# A nanobody against a cyanobacterial anti-sigma factor antagonist

The target, an anti-sigma factor antagonist from Cyanophyceae: MDFKLRIRTAETPQGQKLAIVPLEGRFDAKAASEVRQLLQQVLDFGYHNLLIDMSAVTFMDSSGLGVLISALRKCRAAGGNLSLCCVPESVSLVLSLTSMEKVLTCFDDLETGIANFSTASSAR

The starting nanobody (VHH): QLQLVESGGGLVQAGGSLRLSCTASGSMFNAGWFRQGPGKEREFVAVISGDDGKKYYVDSVKGRFTISRDNAKNTLYLQMNSLKSEDTAVYYCAAIESPDVIEIYWGKGTRVTVSS

Computed backbone of the complex, before any changes:
């Protein structure tokens, strides 16, 4: 797997740049390290609006959730936001059991996530 | 395929200034500077967003470093003032060529040494 993963971008209706980060497989402690590094690179390069596509994720535990929460905080500190889309039922359960669905916005699909993405950044 | 070449590194006394340049073989969208100090991991320094020109800095350089660019020359700059020994590092230029895909291209680096 090369580290030049093709993370696509989109624009919200307000014209703000959005990084679409596809995750796949098990989002557990081992994957958490890799995903944390990837998201940090995206943030460092000035992409502070992230939509995490969970459609190919088969499992998530507290390590994976911790990465998402940490990235959300970093996005908001930079005036952006982080949201999820296409969350499978197994991941939705983890979010519900931890009450993190109150913090992490989830959209049913990618198109809806792009169209309704909400950011706190001061775009001028 | 985007090629990036840094220049302007060197030896400077603490409190001094240096200006780094990075010339790209083509257009840069988001472009920035990273650095790697002795025995440390590469860290973010500064970036300019290609869509709105906003500049972002790591806290330790705010007020001392200024990132800028000249799009007509495909050149990125880092003005480094009030240099500290902690700023000693190899400085890397990095850029994303296209707004549609996040694919990062890196330069070879230019060495900055800040002496006491």
């Amino acid at each position: 797997m090369d580290f030049k993963l093709r993370i696509r971008t989109a624009e919200t209706p307000q014209g703000q740049k959005l990084a679409i980060v596809p995750l796949e497989g098990r989002f557990d402690a081992k994957a958490a390290s890799e995903v944390r590094q990837l998201l940090q690179q995206v943030l460092d390069f000035g992409y502070h609006n992230l939509l995490i596509d969970m459609s190919a994720v088969t499992f998530m535990d507290s390590s994976g959730l911790g990465v998402l929460i940490s990235a959300l905080r970093k996005c908001r500190a930079a005036g952006g936001n982080l949201s999820l889309c296409c969350v499978p039922e197994s991941v939705s359960l983890v979010l519900s059991l931890t009450s993190m669905e109150k913090v992490l916005t989830c959209f049913d699909d990618l198109e809806t996530g792009i169209a309704n993405f909400s950011t706190a950044s001061s775009a001028r | 395929q985007l090629q990036l070449v840094e220049s302007g590194g060197g030896l400077v006394q603490a409190g001094g200034s240096l200006r780094l340049s990075c010339t790209a073989s083509g257009s840069m969208f988001n472009a920035g500077w990273f650095r790697q100090g002795p025995g440390k991991e590469r860290e973010f320094v500064a970036v300019i967003s290609g869509d709105d020109g906003k500049k972002y800095y790591v806290d330790s350089v705010k007020g001392r470093f200024t990132i800028s660019r000249d799009n007509a020359k495909n050149t990125l700059y880092l003005q480094m003032n009030s240099l500290k020994s902690e700023d000693t590092a190899v400085y890397y230029c990095a850029a994303i060529e296209s707004p549609d895909v996040i694919e990062i291209y890196w330069g070879k680096g230019t060495r900055v040494t800040v002496s006491s």

The site had two parts. Target D44 and F45, at the end of a helix, and the following loop met a largely hydrophobic binder surface. Nearby, target R6 to T9, in and beside a strand, ran along the binder's CDR3 loop and shared backbone hydrogen bonds with it.

All structures and binding changes here were computed, not measured. Numbering is sequential along each chain and follows no antibody scheme. Each mutant was compared with the parent sequence, the best design up to that point.

## CDR3, between helix and strand

The first change was I96Q, at a binder isoleucine that rested against target F45 and Y47. Computed against the parent sequence, it was about flat for binding and was not kept. Glutamine lost F45 but stayed against Y47 and hydrogen-bonded to it, so a polar contact may have offset the lost packing.

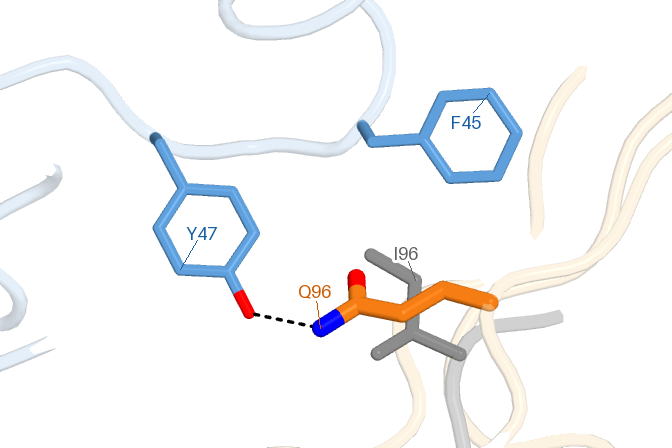
I96Q beside target F45 and Y47, with the old side chain gray, the new one orange and target residues blue. Each close-up shows one of several predicted models, with close polar atoms joined by dashes; a bond that most other predictions lack is treated as absent in the text.

V101Y replaced a binder valine that lay against target R6. The predicted verdict on binding was favorable, and this mutant became the parent sequence. Tyrosine reached both target R6 and R8, while binder I104 gained contact with target Q41. A broad aromatic ring probably suited the long chains and flat guanidinium groups of the arginines.

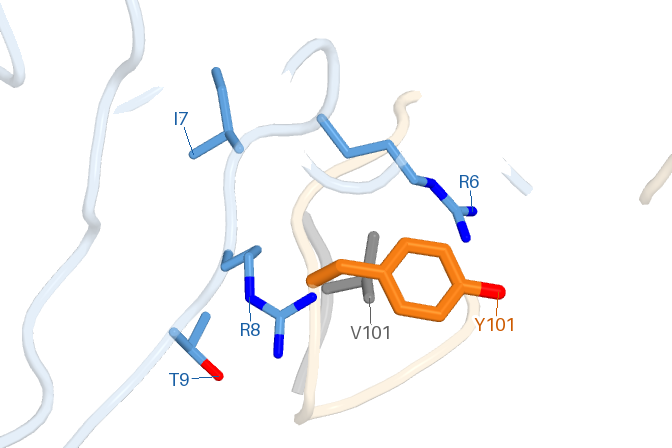
V101Y with target R6, I7, R8 and T9.

## Around target F45 and Y47

F29L altered a binder phenylalanine that only grazed target K17 and Y47. The model estimated that binding hardly changed, and F29 stayed. Leucine brushed Y47 alone, suggesting that the ring had contributed little.

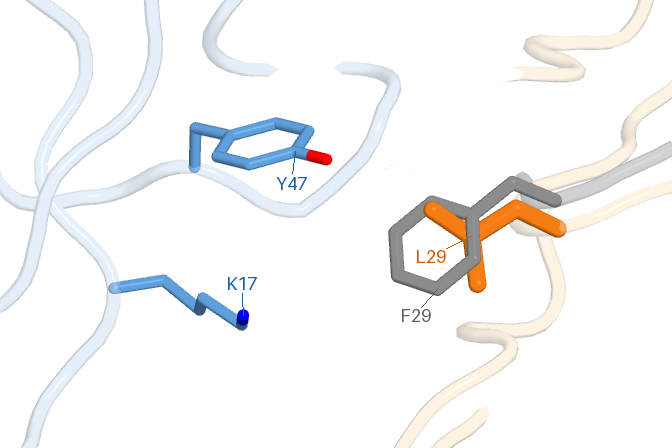
F29L with target K17 and Y47.

G32E added a side chain where binder glycine had lightly touched target F45. The predicted effect was much weaker binding, and the change was dropped. No reliable pose emerged, but glutamate plausibly brought bulk and charge too close to the hydrophobic ring.

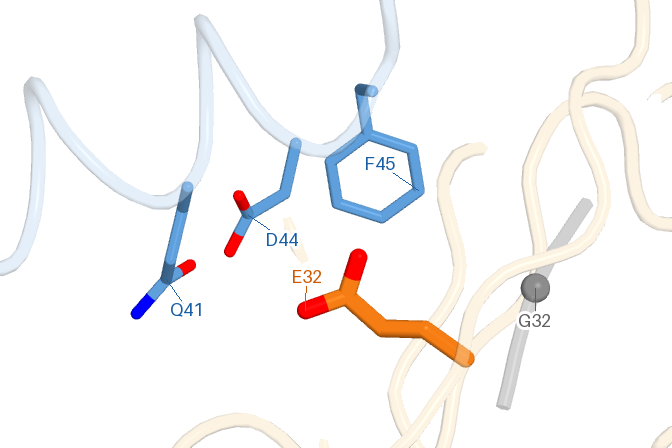
G32E with target Q41, D44 and F45.

A94Y enlarged a binder alanine that sat against target F45. This mutant's predicted affinity decreased sharply, so A94 remained. Tyrosine still met F45 and hydrogen-bonded to the backbone of target D44, and some neighboring contacts appeared. However, binder V47 and I96 lost target F45, and binder I104 lost target Q41. The large ring apparently disturbed more packing than its hydrogen bond could repay.

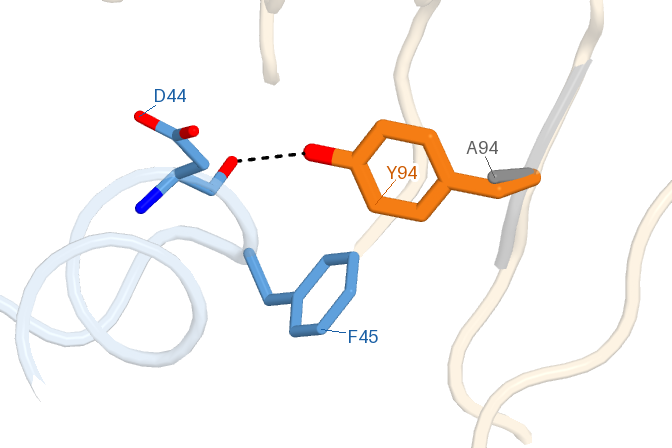
A94Y with target D44 and F45, the old binder laid onto the new pose.

## The C-terminal side of CDR3

I102Q changed a binder residue that made a backbone hydrogen bond with target I7 and nestled among target I7, T9, A19, V42 and Y47. Modeling suggested that the binder lost much of its affinity, and the change was rejected. The complex could not be placed with confidence. A polar amide probably fitted poorly in this mostly hydrophobic patch.

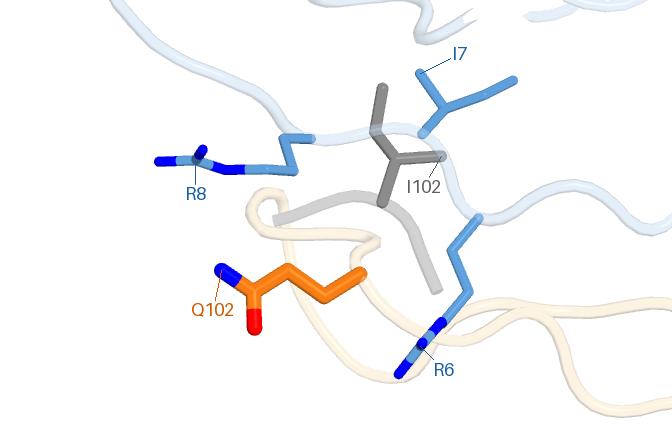
I102Q with target R6, I7 and R8, the old binder laid onto the new pose.

I102R replaced the same isoleucine with a long, charged residue. The computed outcome was strongly negative for binding, and I102 stayed. Again there was no trustworthy pose. Together, these mutants suggested that the nonpolar side chain mattered, since either replacement could in principle have made the backbone bond.

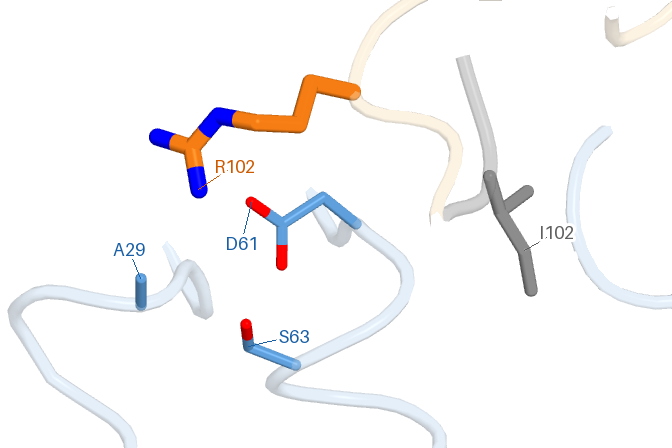
I102R with target A29, D61 and S63, the old binder laid onto the new pose.

I104R put arginine where binder isoleucine had leaned on target Q41 and F45. The modeled verdict was highly unfavorable, and the parent sequence stood. The pose was uncertain, but placing a charge against F45 was a plausible cost.

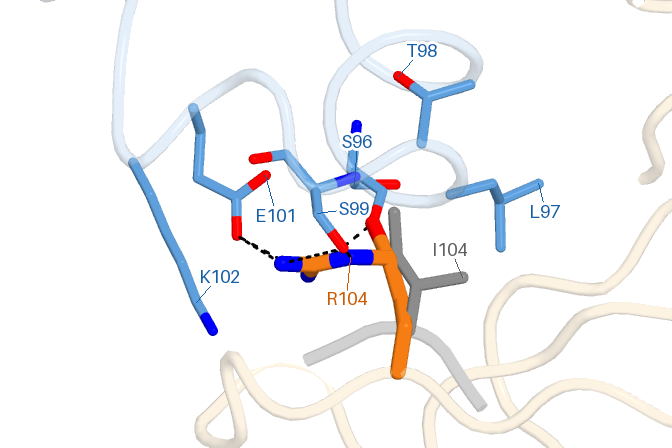
I104R with target S96, L97, T98, S99, E101 and K102, the old binder laid onto the new pose.

## The rim of the interface

S49L replaced a binder serine with no consistent target contact. The model estimated that it boosted binding, and it joined V101Y in the parent sequence. Leucine only skimmed target F45 and G46, perhaps extending the hydrophobic surface around them without crowding.

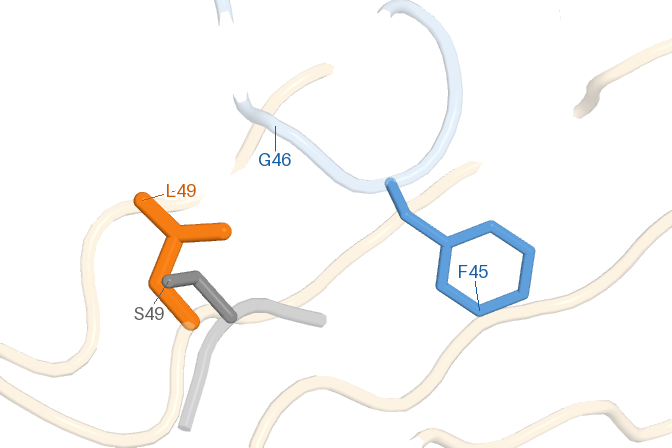
S49L with target F45 and G46.

S98D changed another binder serine that lacked a steady partner. Binding was expected to get stronger, and the change was carried forward. Aspartate made no lasting contact either, but packing seen in earlier models returned: binder I96 on target Y47, binder Y101 on target R8, and binder I102 on target A19. It may have steadied the loop, though no direct contact explained the gain.

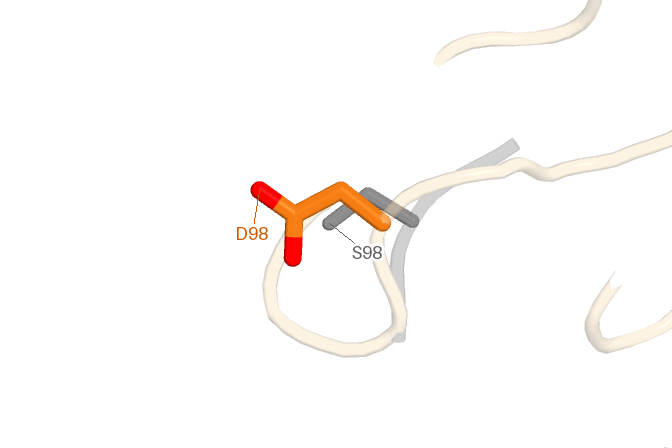
S98D, with no target residue close enough to be drawn.

## The end of the target helix

N30W replaced a binder asparagine that hydrogen-bonded to the backbone of target F45. The mutant's computed affinity fell steeply, and N30 was retained. With no dependable pose, the cause was unclear, although the indole may have been too bulky.

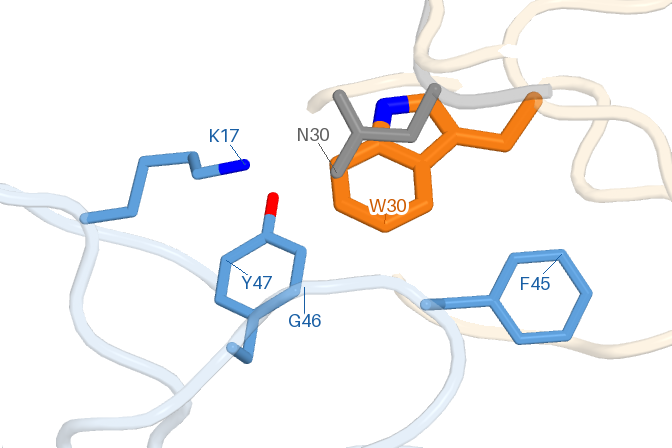
N30W with target K17, F45, G46 and Y47.

I96R revisited the binder isoleucine lying on target F45 and Y47. Modeling suggested a large loss of affinity, and the change was discarded. No convincing pose was found. Because glutamine had been tolerated, arginine's charge or length was a likelier cause than polarity alone.

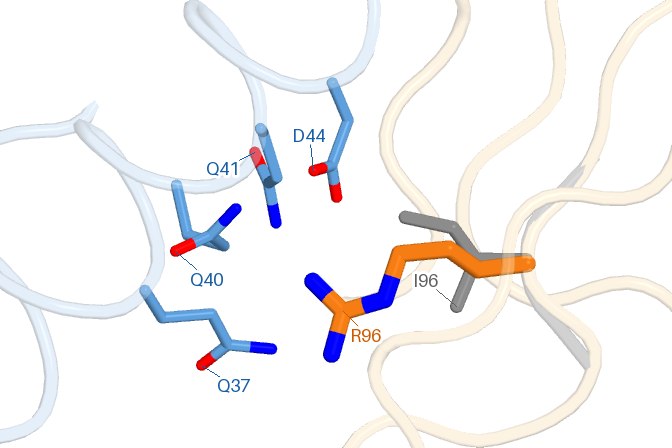
I96R with target Q37, Q40, Q41 and D44, the old binder laid onto the new pose.

## Target R6 and R8

Y101L removed the binder ring that spanned target R6 and R8. Computed against the parent sequence, it was negative for binding and was not kept. Leucine still touched both arginines. Binder D51 lost target K17, while new contacts included a salt bridge from binder D100 to that lysine. The contacts alone did not explain the decline, but an aliphatic chain may have matched arginine less well than a ring.

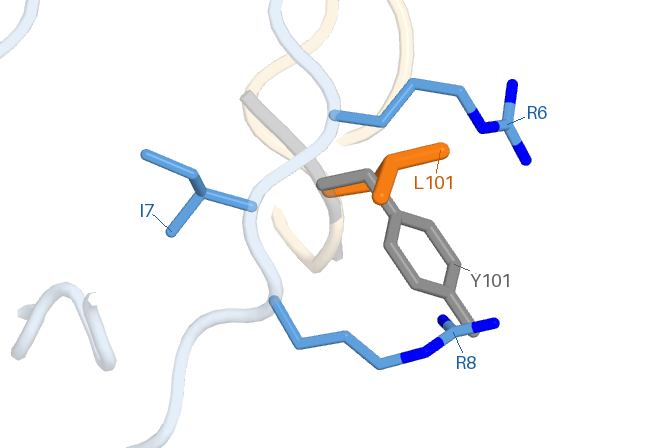
Y101L with target R6, I7 and R8.

Y101I set a β-branched residue in place of the same tyrosine. The predicted verdict was unfavorable, so Y101 remained. Like valine, isoleucine reached only target R6. Binder E103 also lost its salt bridge to that arginine, and binder D51 left target K17. Tyrosine had thus outranked valine, leucine and isoleucine, pointing to its ring or hydroxyl.

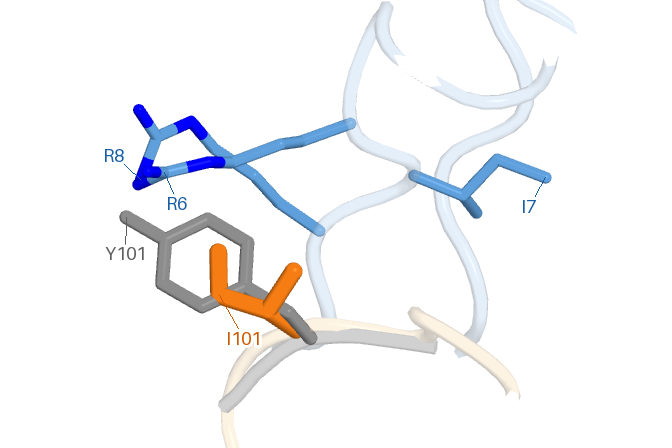
Y101I with target R6, I7 and R8.

## Along target F45 to H48

N30D put an acid in place of the binder amide that bonded to the target F45 backbone. The model estimated essentially unchanged binding, and the parent sequence stood. Aspartate lay against F45 without that bond. Binder E41 gained a salt bridge to target R36, and binder I102 met target V42, while binder D51, Y56 and I96 lost target K17, H48 and Y47, respectively. These shifts may have canceled out.

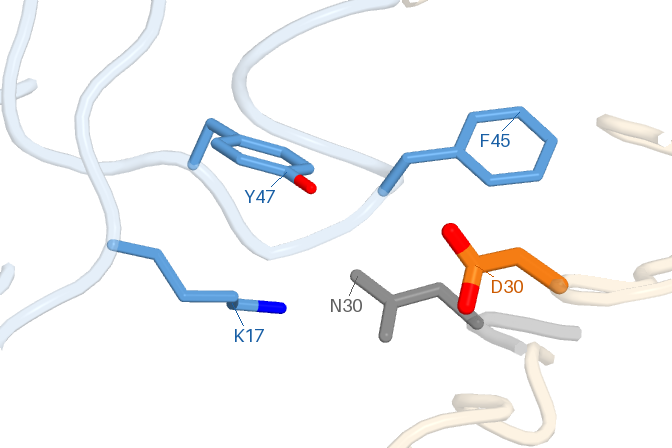
N30D with target K17, F45 and Y47.

N30M exchanged the same hydrogen-bonding asparagine for a flexible, nonpolar residue. Binding was predicted to get neither stronger nor weaker, and N30 stayed. Methionine touched target F45 and Y47, with the same shifts elsewhere as in N30D. The hydrogen bond therefore seemed dispensable, which supported size as the difficulty with tryptophan.

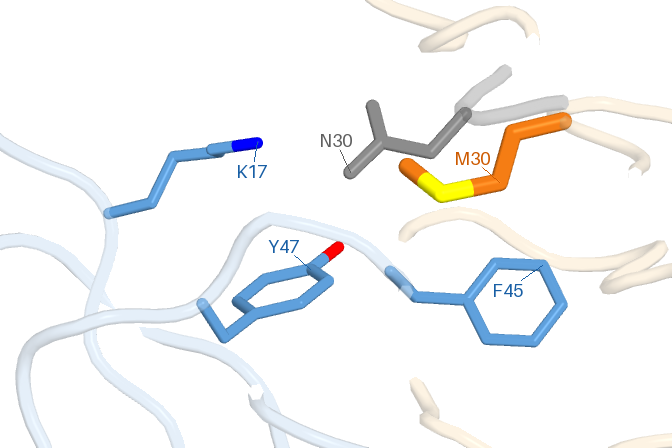
N30M with target K17, F45 and Y47.

Y56S trimmed a binder tyrosine that rested on target H48. Predicted affinity was roughly maintained, and the change was not adopted. Serine had no steady partner; binder I102 gained target V42, and binder I96 lost target Y47. The histidine contact appeared to add little.

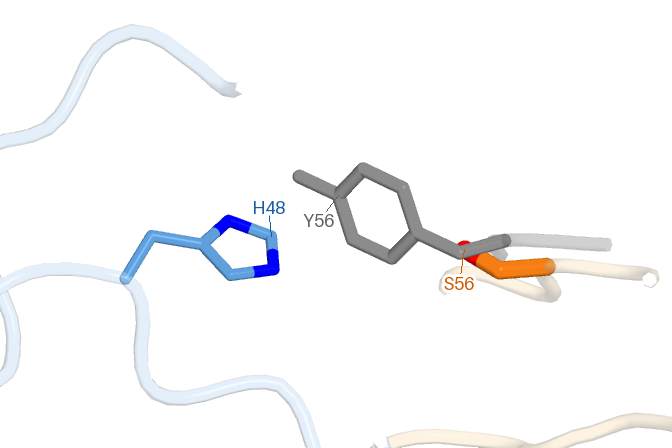
Y56S with target H48.

L49F enlarged the binder leucine that skimmed target F45 and G46. Modeling suggested that the binder lost affinity, so L49 was kept. Phenylalanine pressed more fully on both residues. Despite some gains elsewhere, binder V47, Y56 and I96 lost target F45, H48 and Y47, respectively. The ring probably won its own contacts by displacing its neighbors.

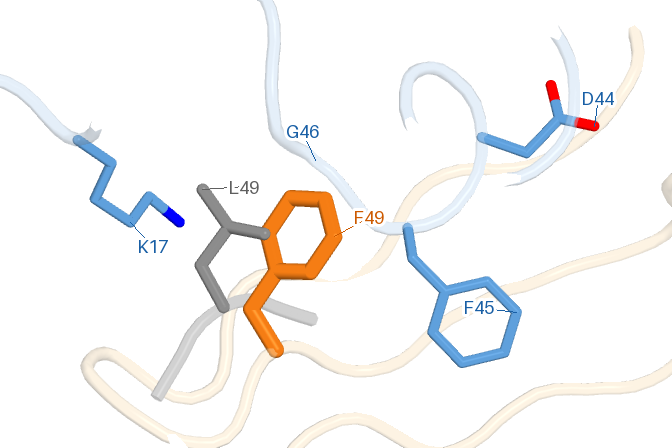
L49F with target K17, D44, F45 and G46.

## The whole interface

The best design combined S49L, S98D and V101Y, and was predicted to bind far better than the start.

Its sequence: QLQLVESGGGLVQAGGSLRLSCTASGSMFNAGWFRQGPGKEREFVAVILGDDGKKYYVDSVKGRFTISRDNAKNTLYLQMNSLKSEDTAVYYCAAIEDPDYIEIYWGKGTRVTVSS

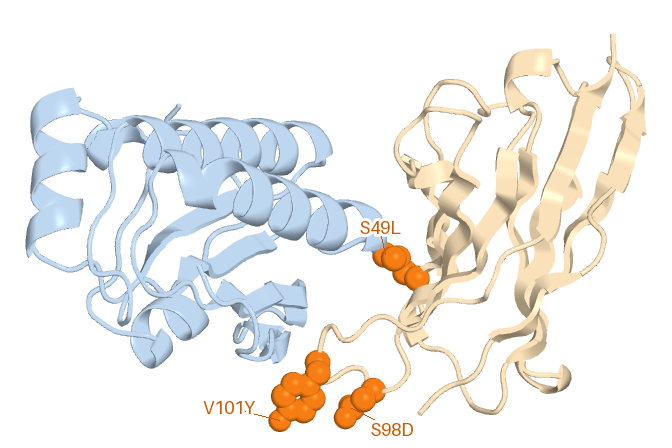
The final complex, with the target pale blue, the binder pale orange and side chains that differ from the start as orange spheres.

The predictions favored a close, largely hydrophobic fit around target F45, formed by binder F34, V47, A94, I96 and I104. In CDR3, they favored nonpolar I102 between strand and helix and tyrosine at 101 across target R6 and R8, alongside backbone pairing with target I7 and T9. At the rim, leucine was preferred at binder position 49 and aspartate at 98, while 29, 30 and 56 allowed some variety.

The changes predicted to be worth avoiding were large rings at binder positions 30, 49 and 94, glutamate at 32, arginine at 96 or 104, aliphatic residues at 101, and polar or charged residues at 102.